Designing a nanobody against a Pseudobutyrivibrio acetyltransferase

A phenylalanine on one of the target's helices stands out in this binding site, ringed by side chains from the nanobody's CDR2 and CDR3 loops. The target is a predicted acetyltransferase from Pseudobutyrivibrio, or possibly one domain of it. Every structure and outcome here is a model's prediction, plausible but untested by experiment.

Target sequence: MIYLKEANIEDAKAEYEMFAQMPEDENGFTNPEFGASFDEYVNTILPKKINNSKGLDLPDGFVPQTDFFLWDDDKVVGLFRLRHYLNDFLRENAGHIGYGIRKDSRGNGYATKGLELLLAVGKDIIEEDEFYLSVHKDNKASIKVQMSNGAKIVREDEINYYTRIAKN

Starting nanobody: QVQLVETGGGLVQAGGSLRLSCAASGNFKVTYAMGWFRQAPGKQRELVAAITAVGNANYADSVKGRFTISRDNTKGSVYLQMNSLKPEDTAVYYCAAFDQQWFGEDDMYWGRGTQVTVSS

The predicted pose of the binder on its target:
């Protein structure tokens, strides 16, 4: 069974096993916490993720965001981040959504399914009338994931497509 | 790893100007966005300005019209031109680098900061 679950303390071990295998930087996923111990995850990283979903511990210029882990039965296979609303930078550039799939789980349709699930829960969370996304033009896999979920390209530059997905 | 080193901080009179520089090294990618944040004593860190790899810039309301962010992709450098400085601009200024999809504090590489002090 494939489902999204918010980052939480009870699942910290399974979350960390996925988190620890994510590279420092891959396909638009920046991970400055690369190499963090389980203790650092449980005591610092995870509490921060949980607080950020509640709008707590947010410096000015950041917005509330929820980290959802993608599960296939008892294994965490991906991470999906949803911003609750957009500031100027997010509206013009990053949008609402970022995601990454565990390296050993790729090629199984998890990104497409995970984005579908995120859009279903996110339509009741985001303040905007539609989802804002972006993707590097050379990231063909991620472009396909967005298009399979009904994304429409509304702008581009030399590096990125900027897309929208309707709430409906 | 990505390493960021800020320079150009110092003491300046109100109304004056400073130019901050930040140089990236290590596994820096030219597709990263870069930005400047600041933290005054006893306050939370706050966004000052951010710029994408293609030059799209965003500013905090408090600095619009006074500060200009720019970058040099060939050097992996970002700059902050600060004009018409006010005492409330006094802070440690931090450089950040990040993929624009992951705009969150924990998703950024951070420099160690440079002090800016604006005297009245």
């Amino acid at each position: 069974m494939i489902y999204l679950k918010e980052a939480n303390i009870e699942d910290a071990k399974a979350e960390y096993e996925m988190f620890a295998q994510m590279p420092e930087d891959e396909n638009g996923f920046t991970n400055p916490e690369f190499g963090a111990s389980f203790d650092e995850y449980v005591n610092t990283i995870l509490p921060k993720k949980i607080n950020n979903s509640k709008g707590l511990d947010l410096p000015d210029g950041f917005v509330p965001q929820t980290d959802f882990f993608l599960w296939d039965d008892d294994k965490v296979v991906g991470l999906f981040r949803l911003r609750h609303y957009l500031n100027d930078f997010l509206r013009e550039n990053a949008g609402h959504i970022g995601y990454g799939i565990r390296k050993d789980s790729r090629g199984n349709g998890y990104a497409t399914k995970g984005l579908e699930l995120l859009l279903a829960v996110g339509k009741d969370i985001i303040e905007e009338d539609e989802f804002y996304l972006s993707v590097h033009k050379d990231n063909k896999a991620s472009i396909k994931v967005q298009m399979s979920n009904g994304a429409k390209i509304v702008r581009e530059d030399e590096i990125n497509y900027y897309t929208r997905i309707a709430k409906n | 790893q990505v390493q960021l080193v800020e320079t150009g901080g110092g003491l300046v009179q109100a109304g004056g100007s400073l130019r901050l520089s930040c140089a990236a090294s290590g596994n820096f990618k030219v597709t990263y966005a870069m930005g400047w944040f600041r933290q005054a004593p006893g306050k939370q860190r706050e966004l000052v300005a951010a710029i994408t790899a293609v030059g799209n810039a965003n500013y905090a309301d408090s600095v619009k019209g006074r500060f200009t962010i720019s970058r040099d992709n060939t050097k992996g450098s970002v700059y902050l031109q600060m004009n018409s400085l006010k005492p409330e601009d006094t802070a440690v200024y931090y450089c950040a680098a990040f993929d624009q999809q992951w705009f969150g504090e924990d998703d950024m590489y951070w420099g160690r900061g440079t002090q800016v002090t604006v005297s009245s």

Numbering is sequential along each chain and follows no antibody scheme. Each round makes substitutions in the parent sequence, the best binder so far, and only improvements are carried forward.

Round 1 makes N27S in CDR1, where the asparagine grazes target E24. Computed binding holds steady. Serine grazes the same residue, so little changes.

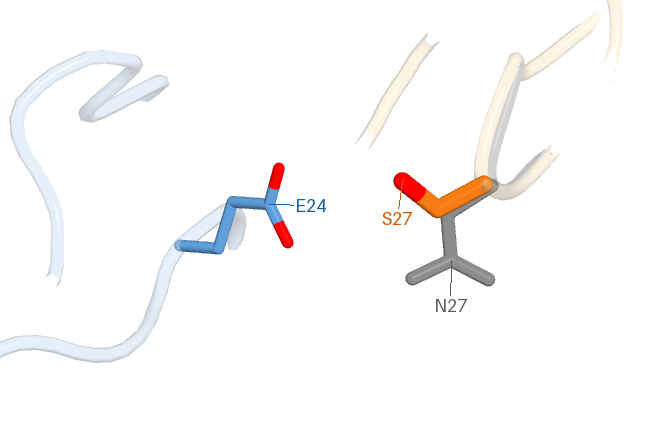
N27S beside target E24, with the old side chain gray, the new one orange and the target blue. The close-ups each come from a single predicted structure, whose polar contacts are dashed; the description keeps to bonds found in a majority of the models.

Round 2 tries Q100H in CDR3, replacing a glutamine that rests against target F89. Computed binding goes down. Histidine keeps F89 and adds target N93, N160 and a hydrogen bond to S134, but binder T52 and N58 lose N93. The ring may gain its contacts at CDR2's expense.

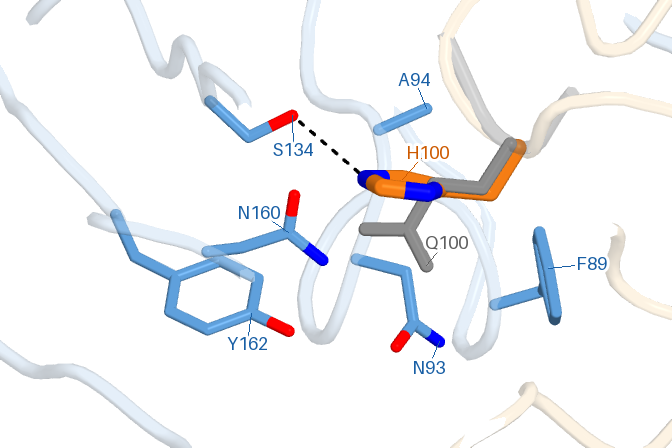
Q100H with target F89, N93, S134 and N160.

In round 3, F103H alters a CDR3 ring nestled among target F62, F89 and L90. The variant scores far below the parent sequence. Histidine retains F89 and L90 and makes a backbone hydrogen bond to target R83, but loses F62. A smaller, polar ring probably suits this hydrophobic cluster poorly.

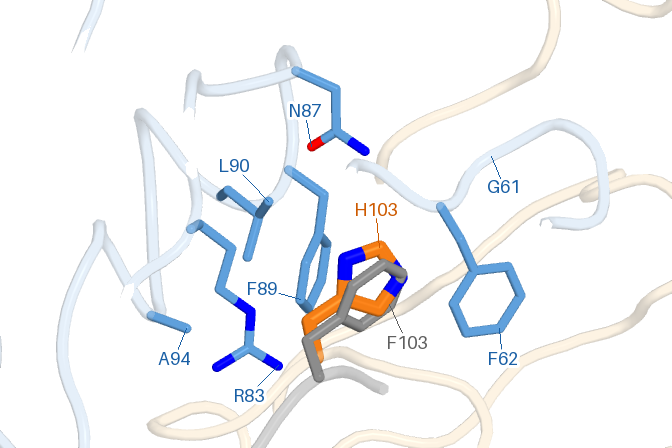
F103H among target F62, R83, F89 and L90.

Round 4 makes D106E in CDR3, where the aspartate lies against target K48 and near the similarly charged E33. Computed binding is about unchanged. Glutamate reaches a hydrogen bond with target Q65 and a salt bridge with R81, but also approaches D67, apparently trading one repulsion for another.

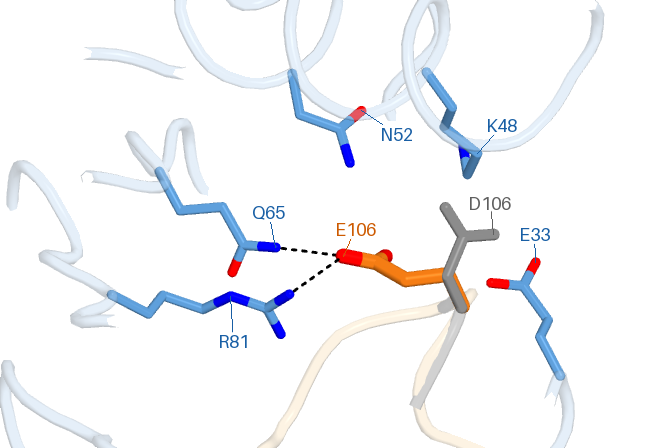
D106E with target E33, K48, Q65 and R81.

Round 5 tries D106Q on that same aspartate beside target K48 and E33. Computed binding goes up, and Q106 joins the parent sequence. Glutamine keeps K48 and hydrogen bonds to target E33 and the backbone of I45. Since the similarly sized glutamate brings no gain, the likely benefit is a neutral amide that can donate hydrogen bonds near the target's acids.

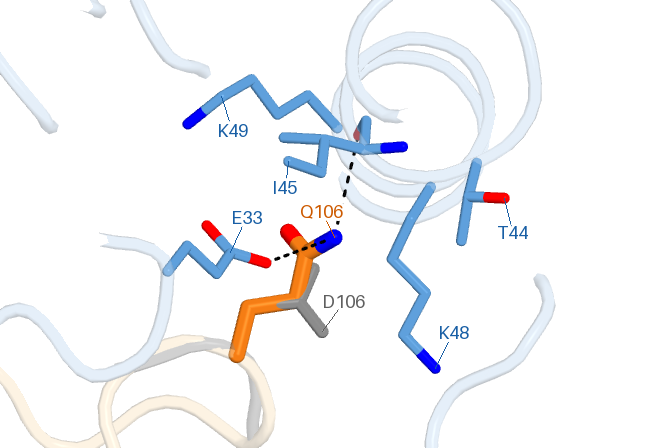
D106Q with target E33, I45 and K48.

Round 6 combines V54F, F103K and E105S. In CDR2, V54 touches target D157, E158 and I159. In CDR3, F103 occupies the hydrophobic cluster, while E105 pairs with target K48 and lies against P59 and F62. Computed binding goes down sharply. The model cannot place this binder reliably, so its contacts are unknown. Putting lysine among hydrophobic residues is a plausible cost, but no substitution is isolated.

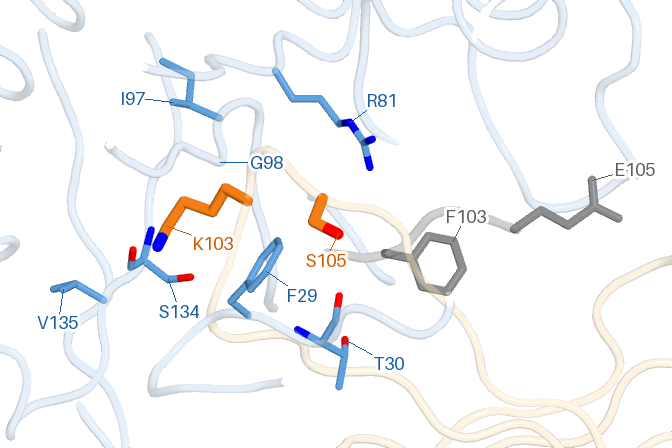
F103K and E105S laid onto the earlier design's pose, with target F29, T30 and R81.

Round 7 brings N56S, D99E and Q100A. N56 in CDR2 skims target N93; D99 in CDR3 contacts target G28, T30 and H136; Q100 meets target F89 and Y162. The variant scores level with the parent sequence. Serine stays peripheral, glutamate keeps the aspartate's partners and adds target F29, and alanine still touches F89. Preserving most contacts may explain the tie.

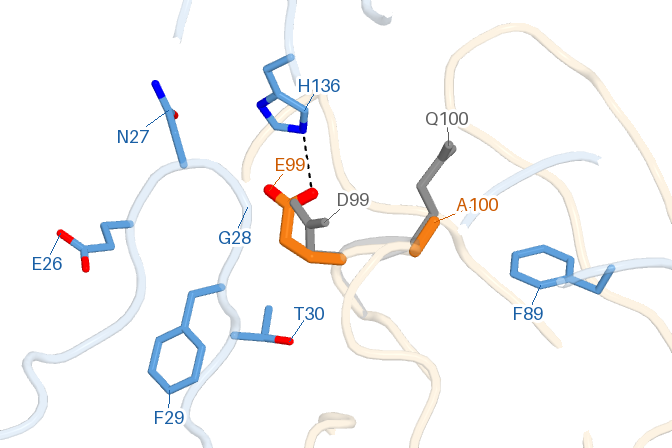
D99E and Q100A with target G28, F29, T30, F89 and H136.

Round 8 makes Y109L in CDR3, where tyrosine hydrogen bonds to target D25 and lies along T30 and P32. Computed binding goes down. Leucine only brushes target E24, suggesting that the tyrosine's contacts are lost without enough compensation.

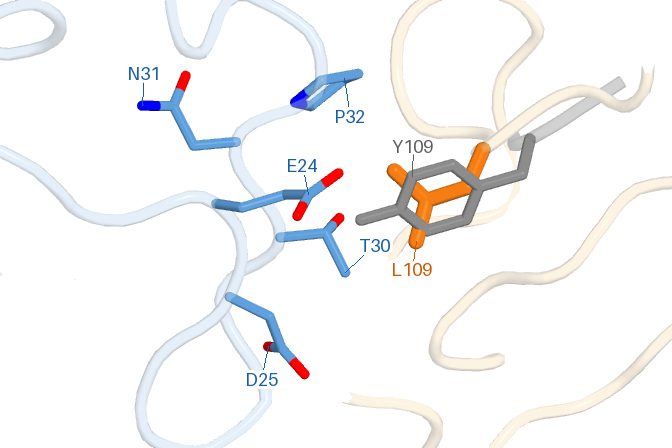
Y109L beside target E24, D25, T30 and P32.

In round 9, G104I replaces a CDR3 glycine that scarcely meets target F62. This scores far below the parent sequence. Isoleucine presses against target Q65 and R81, while binder Q106 and Y109 lose hydrogen bonds. The branched side chain may crowd the site or prevent a backbone shape that glycine allows.

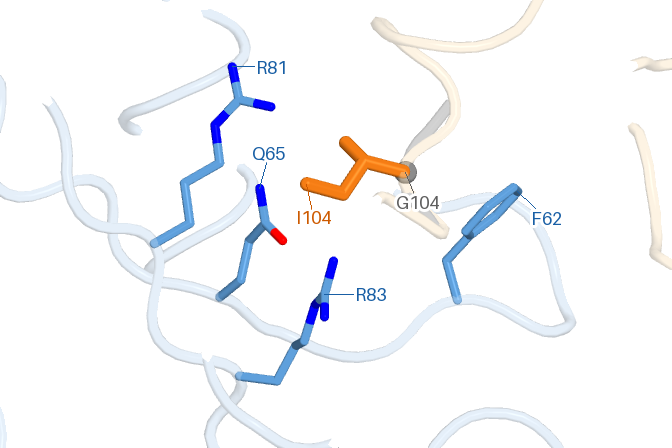
G104I with target F62, Q65 and R81.

Round 10 combines N58Y, D99Y and D107L. N58 in CDR2 touches target F89 and hydrogen bonds to E92, D99 bonds to target T30 and H136, and D107 in CDR3 forms a salt bridge with target R81. Computed binding goes down steeply. Y58 now meets target D88 and F89, Y99 target D25 and T30, and L107 target E24. Losing the polar links to E92, H136 and R81 probably matters, though their shares cannot be separated.

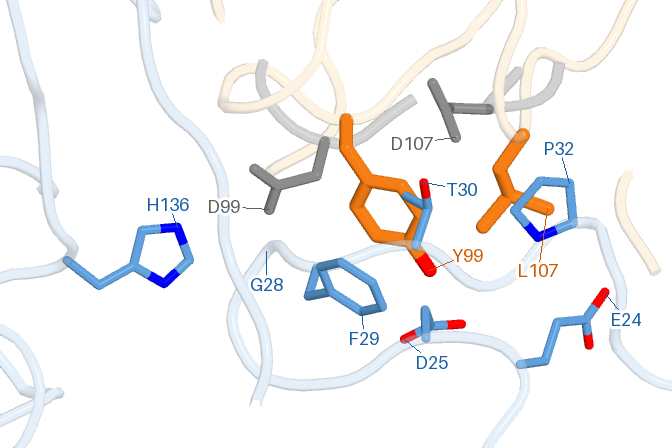
D99Y and D107L with target E24, D25, T30 and H136.

Round 11 tries A33G in CDR1, removing a methyl group in faint contact with target F89. The design scores below the parent sequence. Glycine makes no lasting contact, and binder Q100 shifts from target F89 toward N93 and A94. Alanine may help hold the neighboring loops in place.

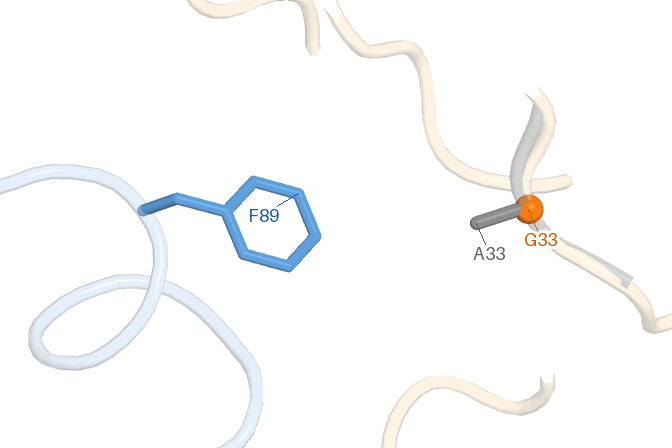
A33G near target F89.

Round 12 makes E105N, changing the glutamate that bridges to target K48 and lies across P59 and F62. Computed binding goes down by a large margin. Asparagine merely skims target F62 and Q65, and probably lacks both the charge and the reach this position needs.

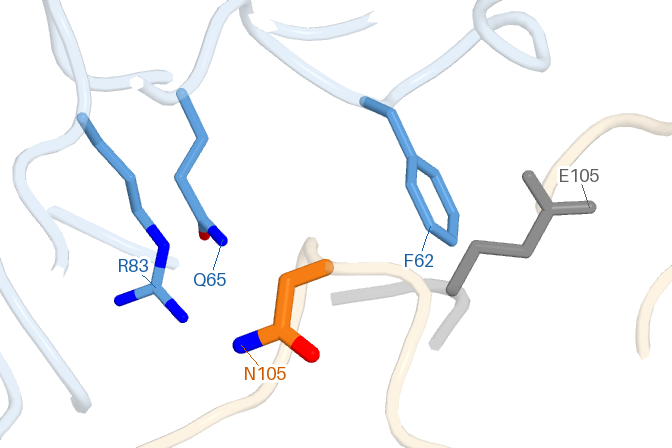
E105N with target F62, Q65 and R83, the old binder laid onto the new pose.

Round 13 joins F98W, Q101H and Q106D in CDR3. F98 touches target F89, Q101 hydrogen bonds to target R83 and S134, and Q106 to target E33 and I45. The combination scores below the parent sequence. Tryptophan keeps F89 and histidine adds target V135, H136 and N160, but aspartate again puts a negative charge beside E33. Round 5 makes that reversal a likely contributor.

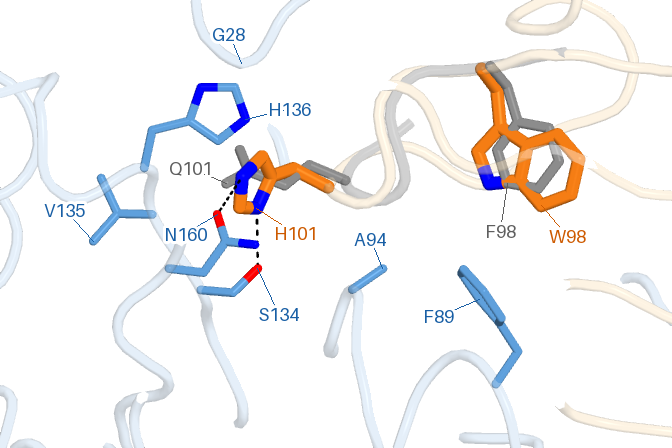
Q101H and F98W with target F89, S134, H136 and N160.

Round 14 tries K29R in CDR1, where lysine now only grazes target D25. Computed binding hardly moves. Arginine forms a salt bridge with D25, but binder Y109 gives up its hydrogen bond there, perhaps offsetting the gain.

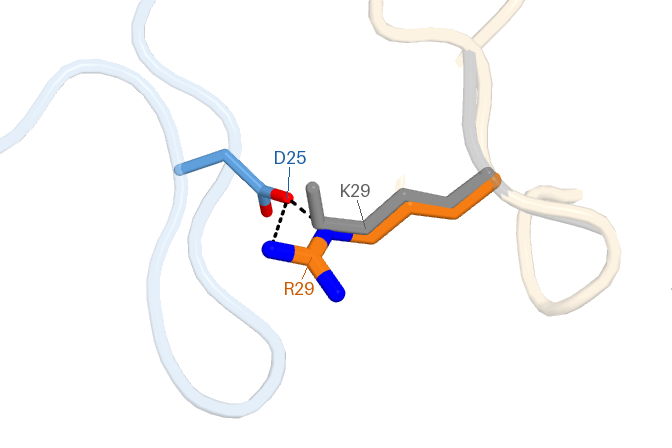
K29R beside target D25.

Round 15 combines V30P, D107N and Y109Q. V30 in CDR1 has no stable target contact, D107 bonds to target T30 and R81, and Y109 covers target D25, T30 and P32. Computed binding goes up, and all three enter the parent sequence. Asparagine hydrogen bonds to target E33, R81 and the backbone of P32, while neither P30 nor Q109 holds a contact. Another amide near E33 may outweigh the loss of the tyrosine, or proline may steady CDR1; the round cannot assign credit.

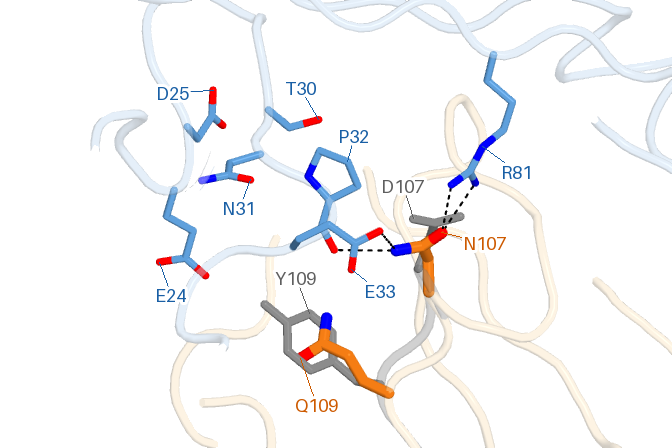
D107N and Y109Q with target D25, P32, E33 and R81.

Round 16 makes A50L in CDR2, where alanine sits against target F89. The variant scores above the parent sequence and replaces it. Leucine meets the same ring, and binder Q100 gains contact with target A94. The larger hydrophobic side chain probably covers F89 more fully.

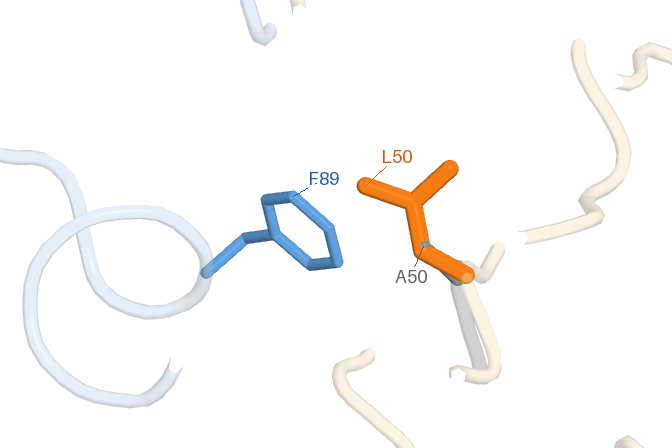
A50L against target F89.

In round 17, Q101R changes a glutamine that now hydrogen bonds to the backbones of target G28 and Y99 and, through its own backbone, to R83. Computed binding stays about the same. Arginine keeps G28 and R83, drops Y99 and takes over target F29 from binder W102, seemingly an even exchange.

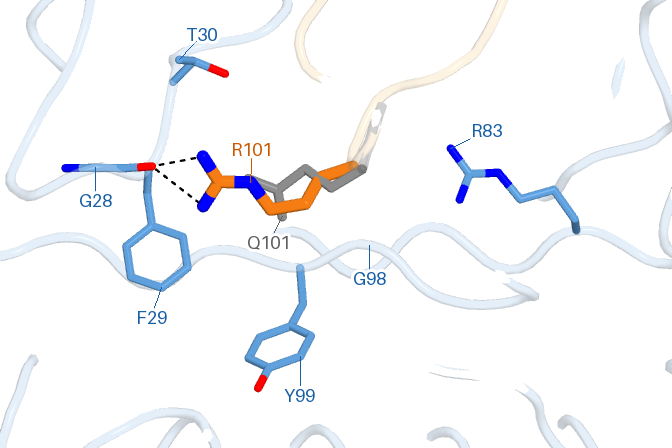
Q101R with target G28, F29, R83 and Y99.

Round 18 tries N56S alone, with the asparagine now hydrogen bonded to target E92 and N93. It scores about even with the parent sequence. Serine only brushes both, suggesting that those bonds contribute little.

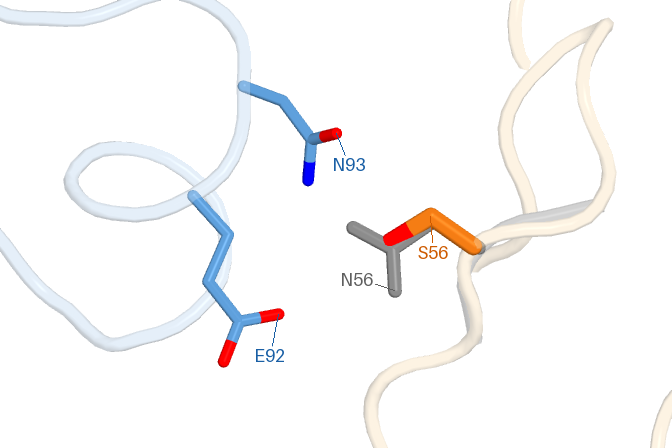
N56S beside target E92 and N93.

The best design is the one from round 16, carrying V30P, A50L, D106Q, D107N and Y109Q. Its computed binding is far above that of the starting nanobody, and its interface is predicted with confidence.

Final nanobody: QVQLVETGGGLVQAGGSLRLSCAASGNFKPTYAMGWFRQAPGKQRELVALITAVGNANYADSVKGRFTISRDNTKGSVYLQMNSLKPEDTAVYYCAAFDQQWFGEQNMQWGRGTQVTVSS

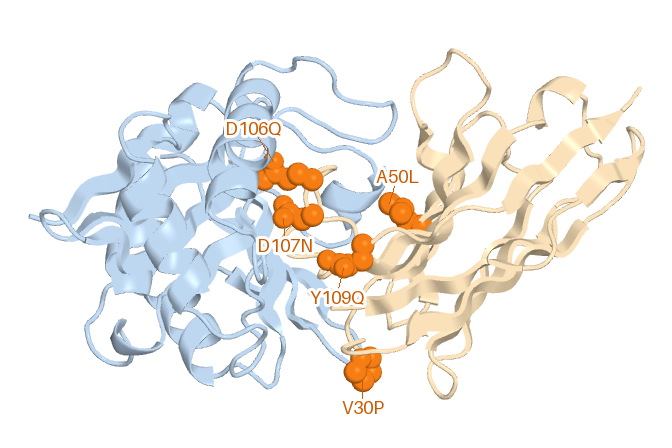
The final complex, with the target pale blue, the binder pale orange and the side chains that differ from the start as orange spheres.

The predictions favor a binder that covers the target's F62, F89 and L90 with hydrophobic side chains, notably phenylalanine at 103 and leucine at 50. They also favor glutamate at binder position 105 to pair with target K48, and neutral amides near target E33, shown directly at 106 and suggested at 107. Binder W102 lies among target F29, L79, R81 and Y99 and looks central, although it is never varied. Glycine at 104 and alanine at 33 seem worth keeping despite their faint contacts.

The modelled results argue against polar replacements at binder position 103, bulk at 104, a short neutral side chain at 105 and an acid at 106. Extra contacts alone are a poor guide: the predictions favor those that fit the target's local chemistry while leaving the central CDR3 interactions intact.